# Shaping a nanobody against a phosphopantetheinyl transferase

A glutamate lies on a strand of the target, beside a leucine and a tyrosine, placing a negative charge at the edge of a hydrophobic patch. The target is a 4'-phosphopantetheinyl transferase domain-containing protein from Cytophagales, possibly just one domain of it. All structures here are computed, and all binding outcomes are predicted from them rather than measured.

Target: MVPGIDLVDLNDPLLKKREKNALRLITNPDDEFVDHSDFWYLWTAKEAVFKYHRELTNFTPKEIPIKLQRINNQVLFASKQIEGYFKVTNDVIVAICHGESEDTDFQLITCEDKHQSEKIRRKLEEYLIETYELDCKIISDGDGLPILSSTGQSVSFTHHFHHMAFAFDKKELIKSLPH

Starting nanobody: QVQLVESGGGSVQAGGSLRLSCAASGNTLGIFAMGWFRQAPGKEREGVAALFFVLGETYYADSVKGRFTVSLDNAKNTVYLQMNSLKPEDTALYYCAAAKFAGRSNWGLASVWNYWGQGTQVTVSA

In silico complex, binder last:
Amino acid sequence: MVPGIDLVDLNDPLLKKREKNALRLITNPDDEFVDHSDFWYLWTAKEAVFKYHRELTNFTPKEIPIKLQRINNQVLFASKQIEGYFKVTNDVIVAICHGESEDTDFQLITCEDKHQSEKIRRKLEEYLIETYELDCKIISDGDGLPILSSTGQSVSFTHHFHHMAFAFDKKELIKSLPH
Amino acid sequence: QVQLVESGGGSVQAGGSLRLSCAASGNTLGIFAMGWFRQAPGKEREGVAALFFVLGETYYADSVKGRFTVSLDNAKNTVYLQMNSLKPEDTALYYCAAAKFAGRSNWGLASVWNYWGQGTQVTVSA
């Protein structure tokens, strides 16, 4: 399975108007959170879960229950059997989720210019060579979703404002490598 | 890079109670579960109890069901094992463990747990 990933860059000035009255618009009755300060955690987690469920056609945050828990100096979340966590740095929130027994590798990359879609693909290709000695391209499957040319393994991309990220199942990748 | 510190071990007579504690520190990102294993001399390490975060699911070895309870104190970032009605057969070195991946069906296998404490001795005399 491919991990779900989403990021929100809180430095984006366009976000400030969205926060105030939007919490009740995204809340599911089964959501568990503390207060309004959790709004972007809830939003980013719901988006990551939506992306994990690749069969969904419309993002409807009220239909995606999220339970948040702060433990061991991290924030964890769950949506039914899907589990995730957050990486937070310099006011960028990255939510990553996966199914049972999955492992993820992801990288958060600063990008201040346009053409983020092409740049994230090249960055992942470079990362795969440098980290796993895997020389392959990021291509599209029959539904237009990104996959590795060498194995057909699915990957996830996200971007917002000055940041972009990729994610993939690390266990699946390592199994496909020589040795 | 993850440190697990157990406490609460000791000696008690059969029928008594003990509470073990485990605190995690360091780079805990992506840890979804904590649990307890035990190893008696000459025996293999066995799963005793596990708690999976967020959904709060708990699992127990058949030999301890109804007597042991695993729980979490969010405020202290501490997982507990409450051991009641202790038997001499419960005598073992008890280990805290933590896992990055939530394999509920194989929770009792030591190989799926990523991080381990040093262990705390529990001795139950007849």

Numbering runs sequentially along each chain, with no antibody scheme. The glutamate is target E83, and its neighbours are L76 and Y85. Mutations are always in the nanobody, and each design is compared with the parent sequence, the best so far.

## I31T/F101I

Binder I31 hydrogen-bonds through its backbone to target Q74, and F101 rests against target E102 and D103. What do smaller side chains do here?

By the model, they make binding far less likely. No reliable pose emerges, so neither mutation can be singled out.

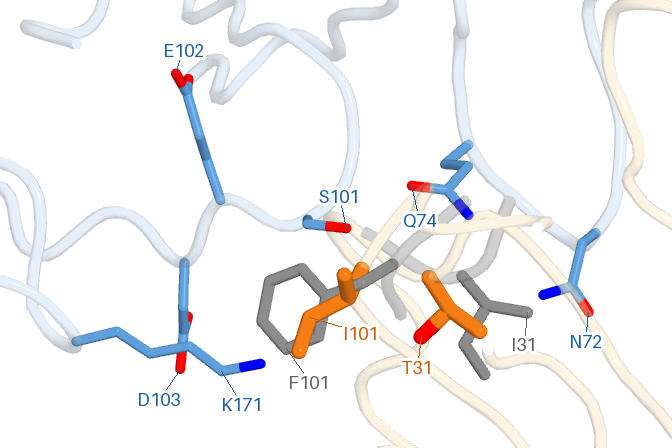
I31T/F101I near target Q74, E102 and D103, with old side chains gray, new ones orange and target residues blue. The close-ups each come from a single predicted structure, whose polar contacts are dashed; the text follows the consensus of the predictions, so the two can differ.

## L29Y/R104Y

In the binder, L29 leans on target Y85, while R104 forms a salt bridge with target E83 and a backbone hydrogen bond to E100. How does tyrosine fare at both?

Predicted binding becomes much less likely, and the placement is uncertain. Losing the charge opposite E83 may contribute.

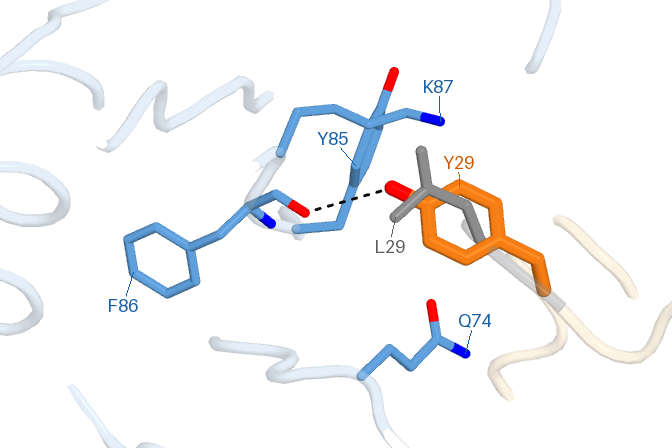
L29Y near target Q74, Y85 and K87.

## G30S/F53N

The backbone of binder G30 bonds to target Q74, and F53 in CDR2 covers target I71 and L76. What happens with polar replacements?

The model finds this design far less likely to bind and cannot place it confidently. Asparagine probably suits those hydrophobic residues poorly, and serine could restrict CDR1.

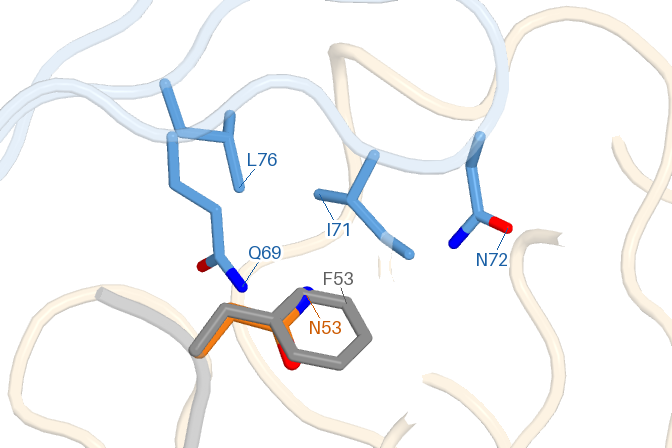
F53N laid onto the parent's pose, near target I71 and L76.

## L29K/F53L

Binder L29 meets target Y85, and F53 meets target I71 and L76. What follows from a charge at the first and a smaller hydrophobe at the second?

The computed chance of binding falls sharply, leaving no trustworthy pose. Lysine might be repelled by nearby target K87, or leucine might cover too little.

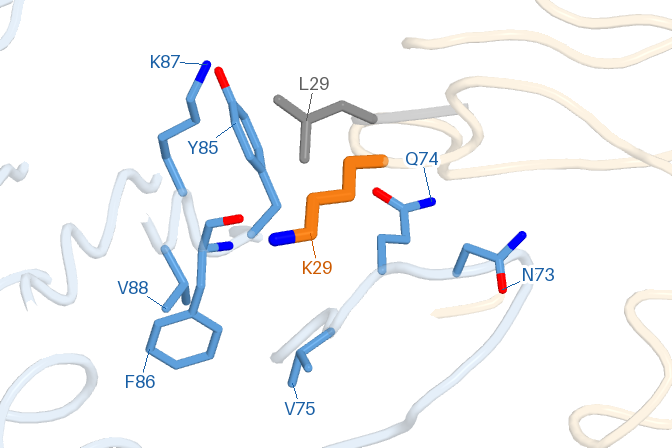
L29K laid onto the parent's pose, near target Y85 and K87.

## F32L/F101R

Binder F32 nestles among target L76, E83, G84, Y85 and H98, while F101 faces target E102 and D103. How do leucine and arginine compare?

Together they are far less likely to bind, by the model, and the docking is unresolved. Arginine should suit acidic neighbours, so suspicion falls on the lost F32 ring, without proof.

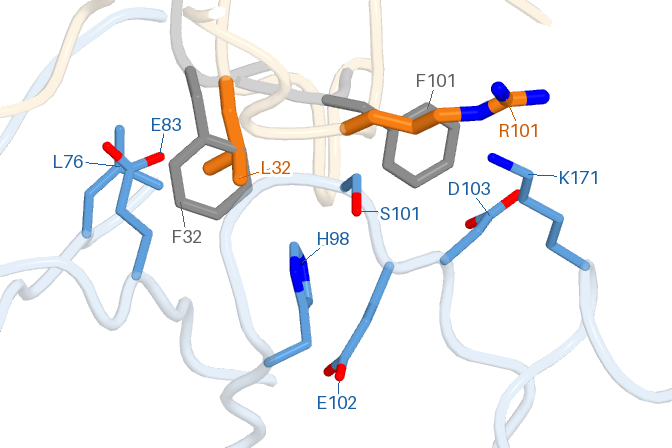
F32L/F101R near target L76, E83, H98, E102 and D103.

## T28L/L55F

Binder T28 touches target N72 and hydrogen-bonds to its backbone, while its own backbone bonds to target Q74. Binder L55 rests on target A78. What does extra hydrophobic bulk do?

Binding is predicted to be much less likely, with no dependable pose. Leucine lacks threonine's hydroxyl, a plausible cost, and phenylalanine may crowd the area around A78.

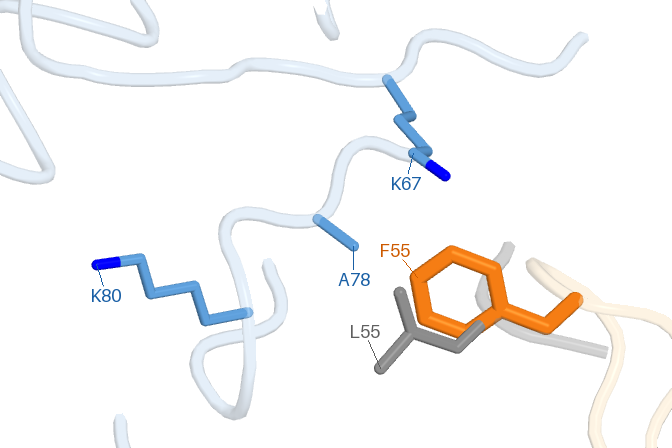
L55F near target K67, A78 and K80.

## F32M/F53H

The binder's F32 and F53 share target L76, with F53 also reaching target I71. How do flexible methionine and polar histidine perform?

The model rates the pair far less likely to bind and gives no clear pose. Both mutations may loosen the packing around L76.

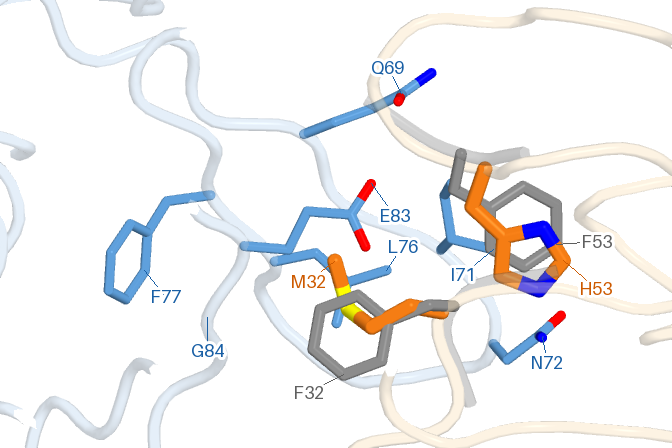
F32M/F53H near target I71, L76 and E83.

## I31L/F53Y

Binder I31 holds target Q74 through its backbone, and F53 lies over target I71 and L76. What comes of an isomer and an added hydroxyl?

Conservative as they are, the mutations make binding far less likely in the model. No firm pose is available to explain why.

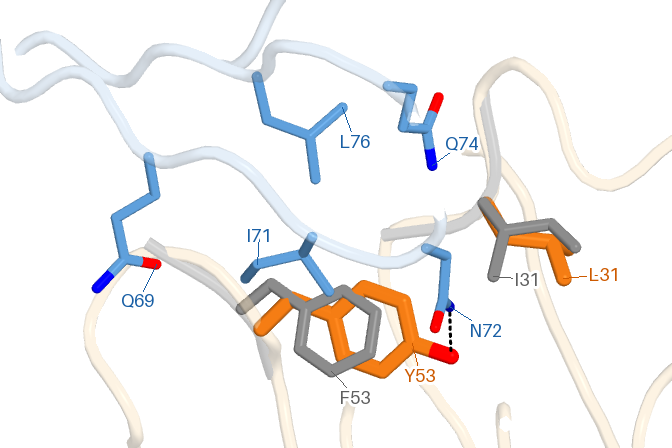
I31L/F53Y near target I71, Q74 and L76.

## I31P/F53A

These binder positions again supply the backbone bond to target Q74 and the ring over target I71 and L76. What about proline and alanine?

The predicted likelihood of binding drops steeply, and the nanobody has no settled position. Proline lacks a backbone NH and alanine removes the ring, so either could be responsible.

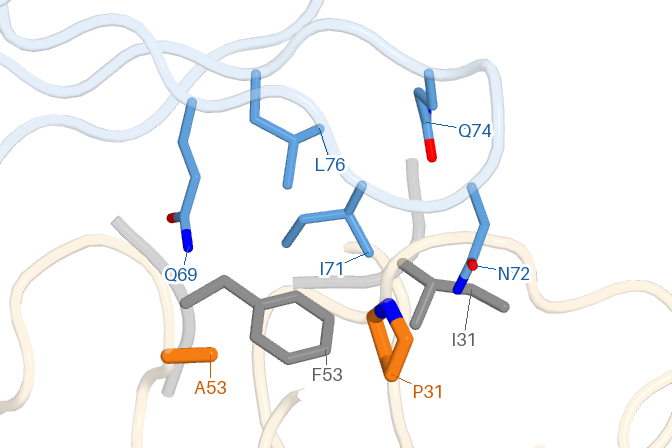
I31P/F53A near target I71, Q74 and L76.

## F32N/S105H

Binder F32 packs from target L76 across to H98, whereas S105 only grazes target E100. How does the site respond to asparagine and histidine?

This design is much less likely to bind, by the model, and lacks a convincing pose. F32 has more contact to lose, making it the likelier cause.

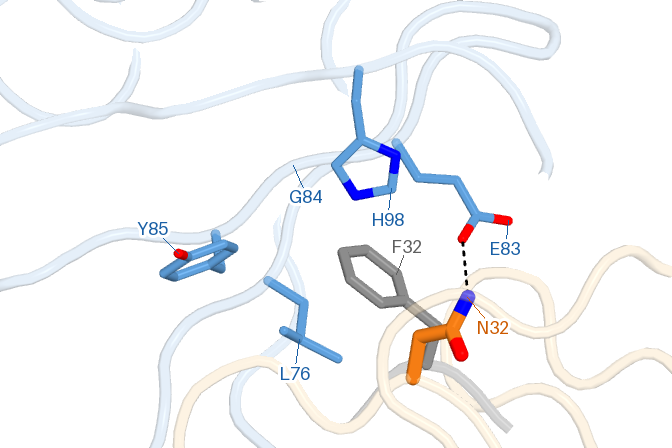
F32N near target L76, E83, Y85 and H98.

## L29F/F101R

Binder L29 sits against target Y85, and F101 against target E102 and D103. What if the first gains a ring and the second trades its ring for a charge?

The model judges binding less likely, though the drop is milder than the earlier ones. The pose remains uncertain, leaving the cause open. The starting nanobody is still the parent sequence.

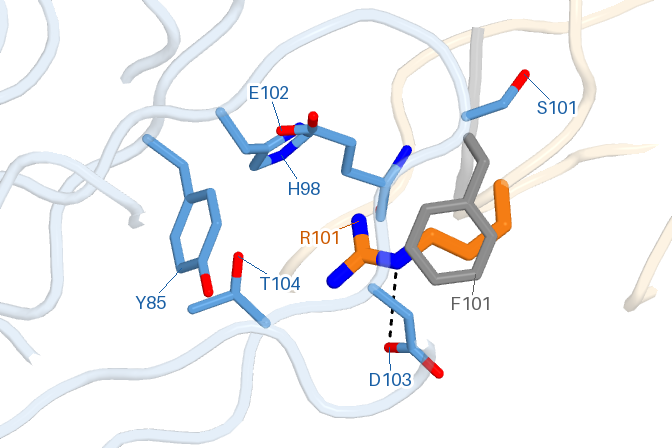
F101R near target H98, E102 and D103.

## F101R/A102P

In CDR3, binder F101 contacts target E102 and D103, and A102 brushes target E100 and S101. How does arginine do with proline beside it?

This pair is more likely to bind, by the model, and becomes the parent sequence. Binder R101 packs against target H98 and E102, hydrogen-bonding to H98 and the E102 backbone. Binder P102 just skims target E100, and framework N74 gains a bond to the backbone of target R70.

Arginine probably suits this polar, acidic loop, while proline may stiffen CDR3. Since R101 also appears in unfavorable designs, its partner mutation seems to matter, and neither earns the credit alone.

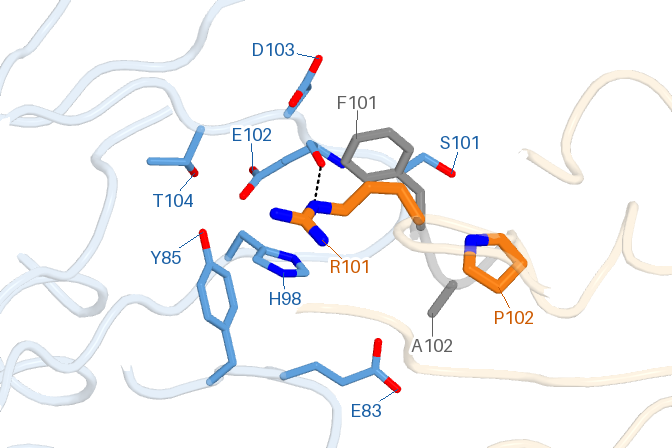
F101R/A102P near target E83, H98, E102 and D103.

## F53T/R104K

Binder F53 covers target I71 and L76, and R104 pairs with target E83. What happens when the ring goes but the positive charge stays?

Modelled binding is far less likely than for the parent sequence, with no credible pose. Threonine may cover too little, and lysine may not reproduce arginine's hydrogen-bonding geometry.

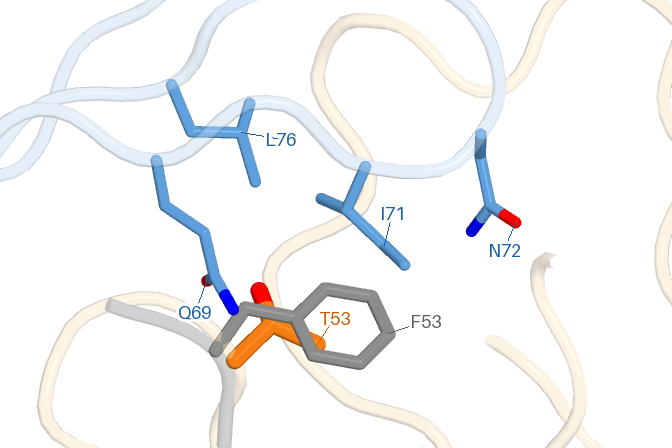
F53T laid onto the parent's pose, near target I71 and L76.

## F52R/N106S

Neither binder F52 in CDR2 nor N106 in CDR3 touches the target consistently. What do arginine and serine change?

They make binding more likely in the model, and both carry forward into the new parent sequence. Binder R52 forms a salt bridge with target E83, while S106 still makes no lasting contact. Binder R104 gains a hydrogen bond to target Q81, and F32 loses touch with target H98. The new charge pair is the likeliest explanation, although serine's part is not isolated.

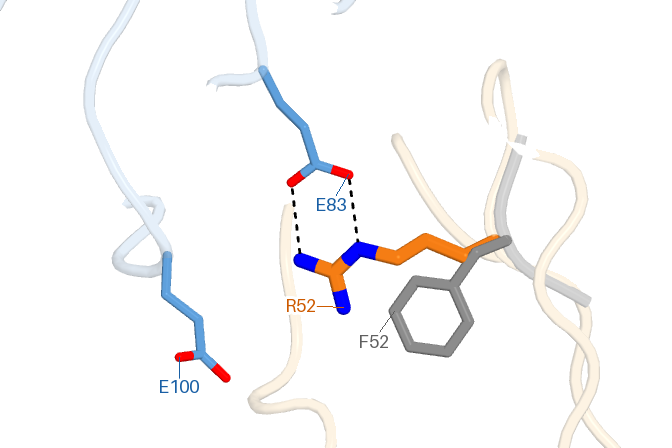
F52R near target E83 and E100.

## F32L/R104Y

Binder F32 now packs against target L76, E83, G84 and Y85, and R104 bonds to target Q81, E83 and the E100 region through side chain and backbone. How do leucine and tyrosine fare in this setting?

By the model, binding is far less likely, so the parent sequence stays. Binder L32 keeps target L76 and E83 but loses G84 and Y85. Binder Y104 packs against target E83 and E100, with a neutral hydrogen bond to E83 replacing the salt bridge.

Elsewhere, binder L29 reaches target K87, R52 bonds to target Q81, and R101 touches target D103. These gains apparently cannot offset the lost packing and charge.

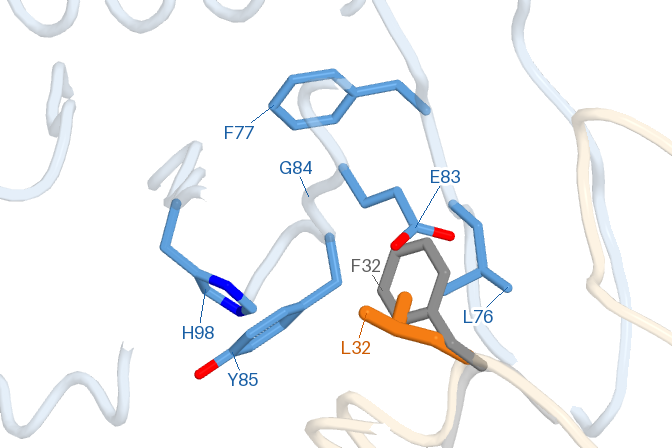
F32L near target L76, E83, G84 and Y85.

## The resulting nanobody

The best design carries F52R/F101R/A102P/N106S. The model finds it far more likely to bind than the start, with moderate confidence in the interface.

Final nanobody: QVQLVESGGGSVQAGGSLRLSCAASGNTLGIFAMGWFRQAPGKEREGVAALRFVLGETYYADSVKGRFTVSLDNAKNTVYLQMNSLKPEDTALYYCAAAKRPGRSSWGLASVWNYWGQGTQVTVSA

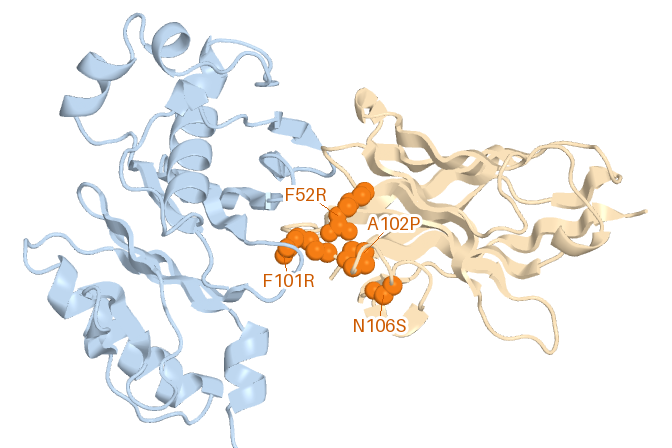
The whole final complex, with the target pale blue, the binder pale orange and side chains that differ from the start as orange spheres.

## What this target wants

The predictions favor positive charge around target E83. In the final model, binder R52, R101 and R104 all form salt bridges with it, and R101 also engages target H98 and the following loop. R101 is favored with P102 beside it, and R52 with S106.

They also favor hydrophobic cover on the strands: phenylalanine at binder positions 32 and 53 and valine at 54 around target L76, with L29 on target Y85 and L55 on target K67 and A78. Binder T28, G30 and I31 make backbone bonds to target Q74, while framework L72, N74 and N77 meet the stretch from target Q69 to N72.

The predictions discourage replacing binder F32, F53 or R104, even with similar residues, or altering positions 28 to 31. Because every mutation comes paired with another, these cautions rest on recurring patterns rather than isolated effects.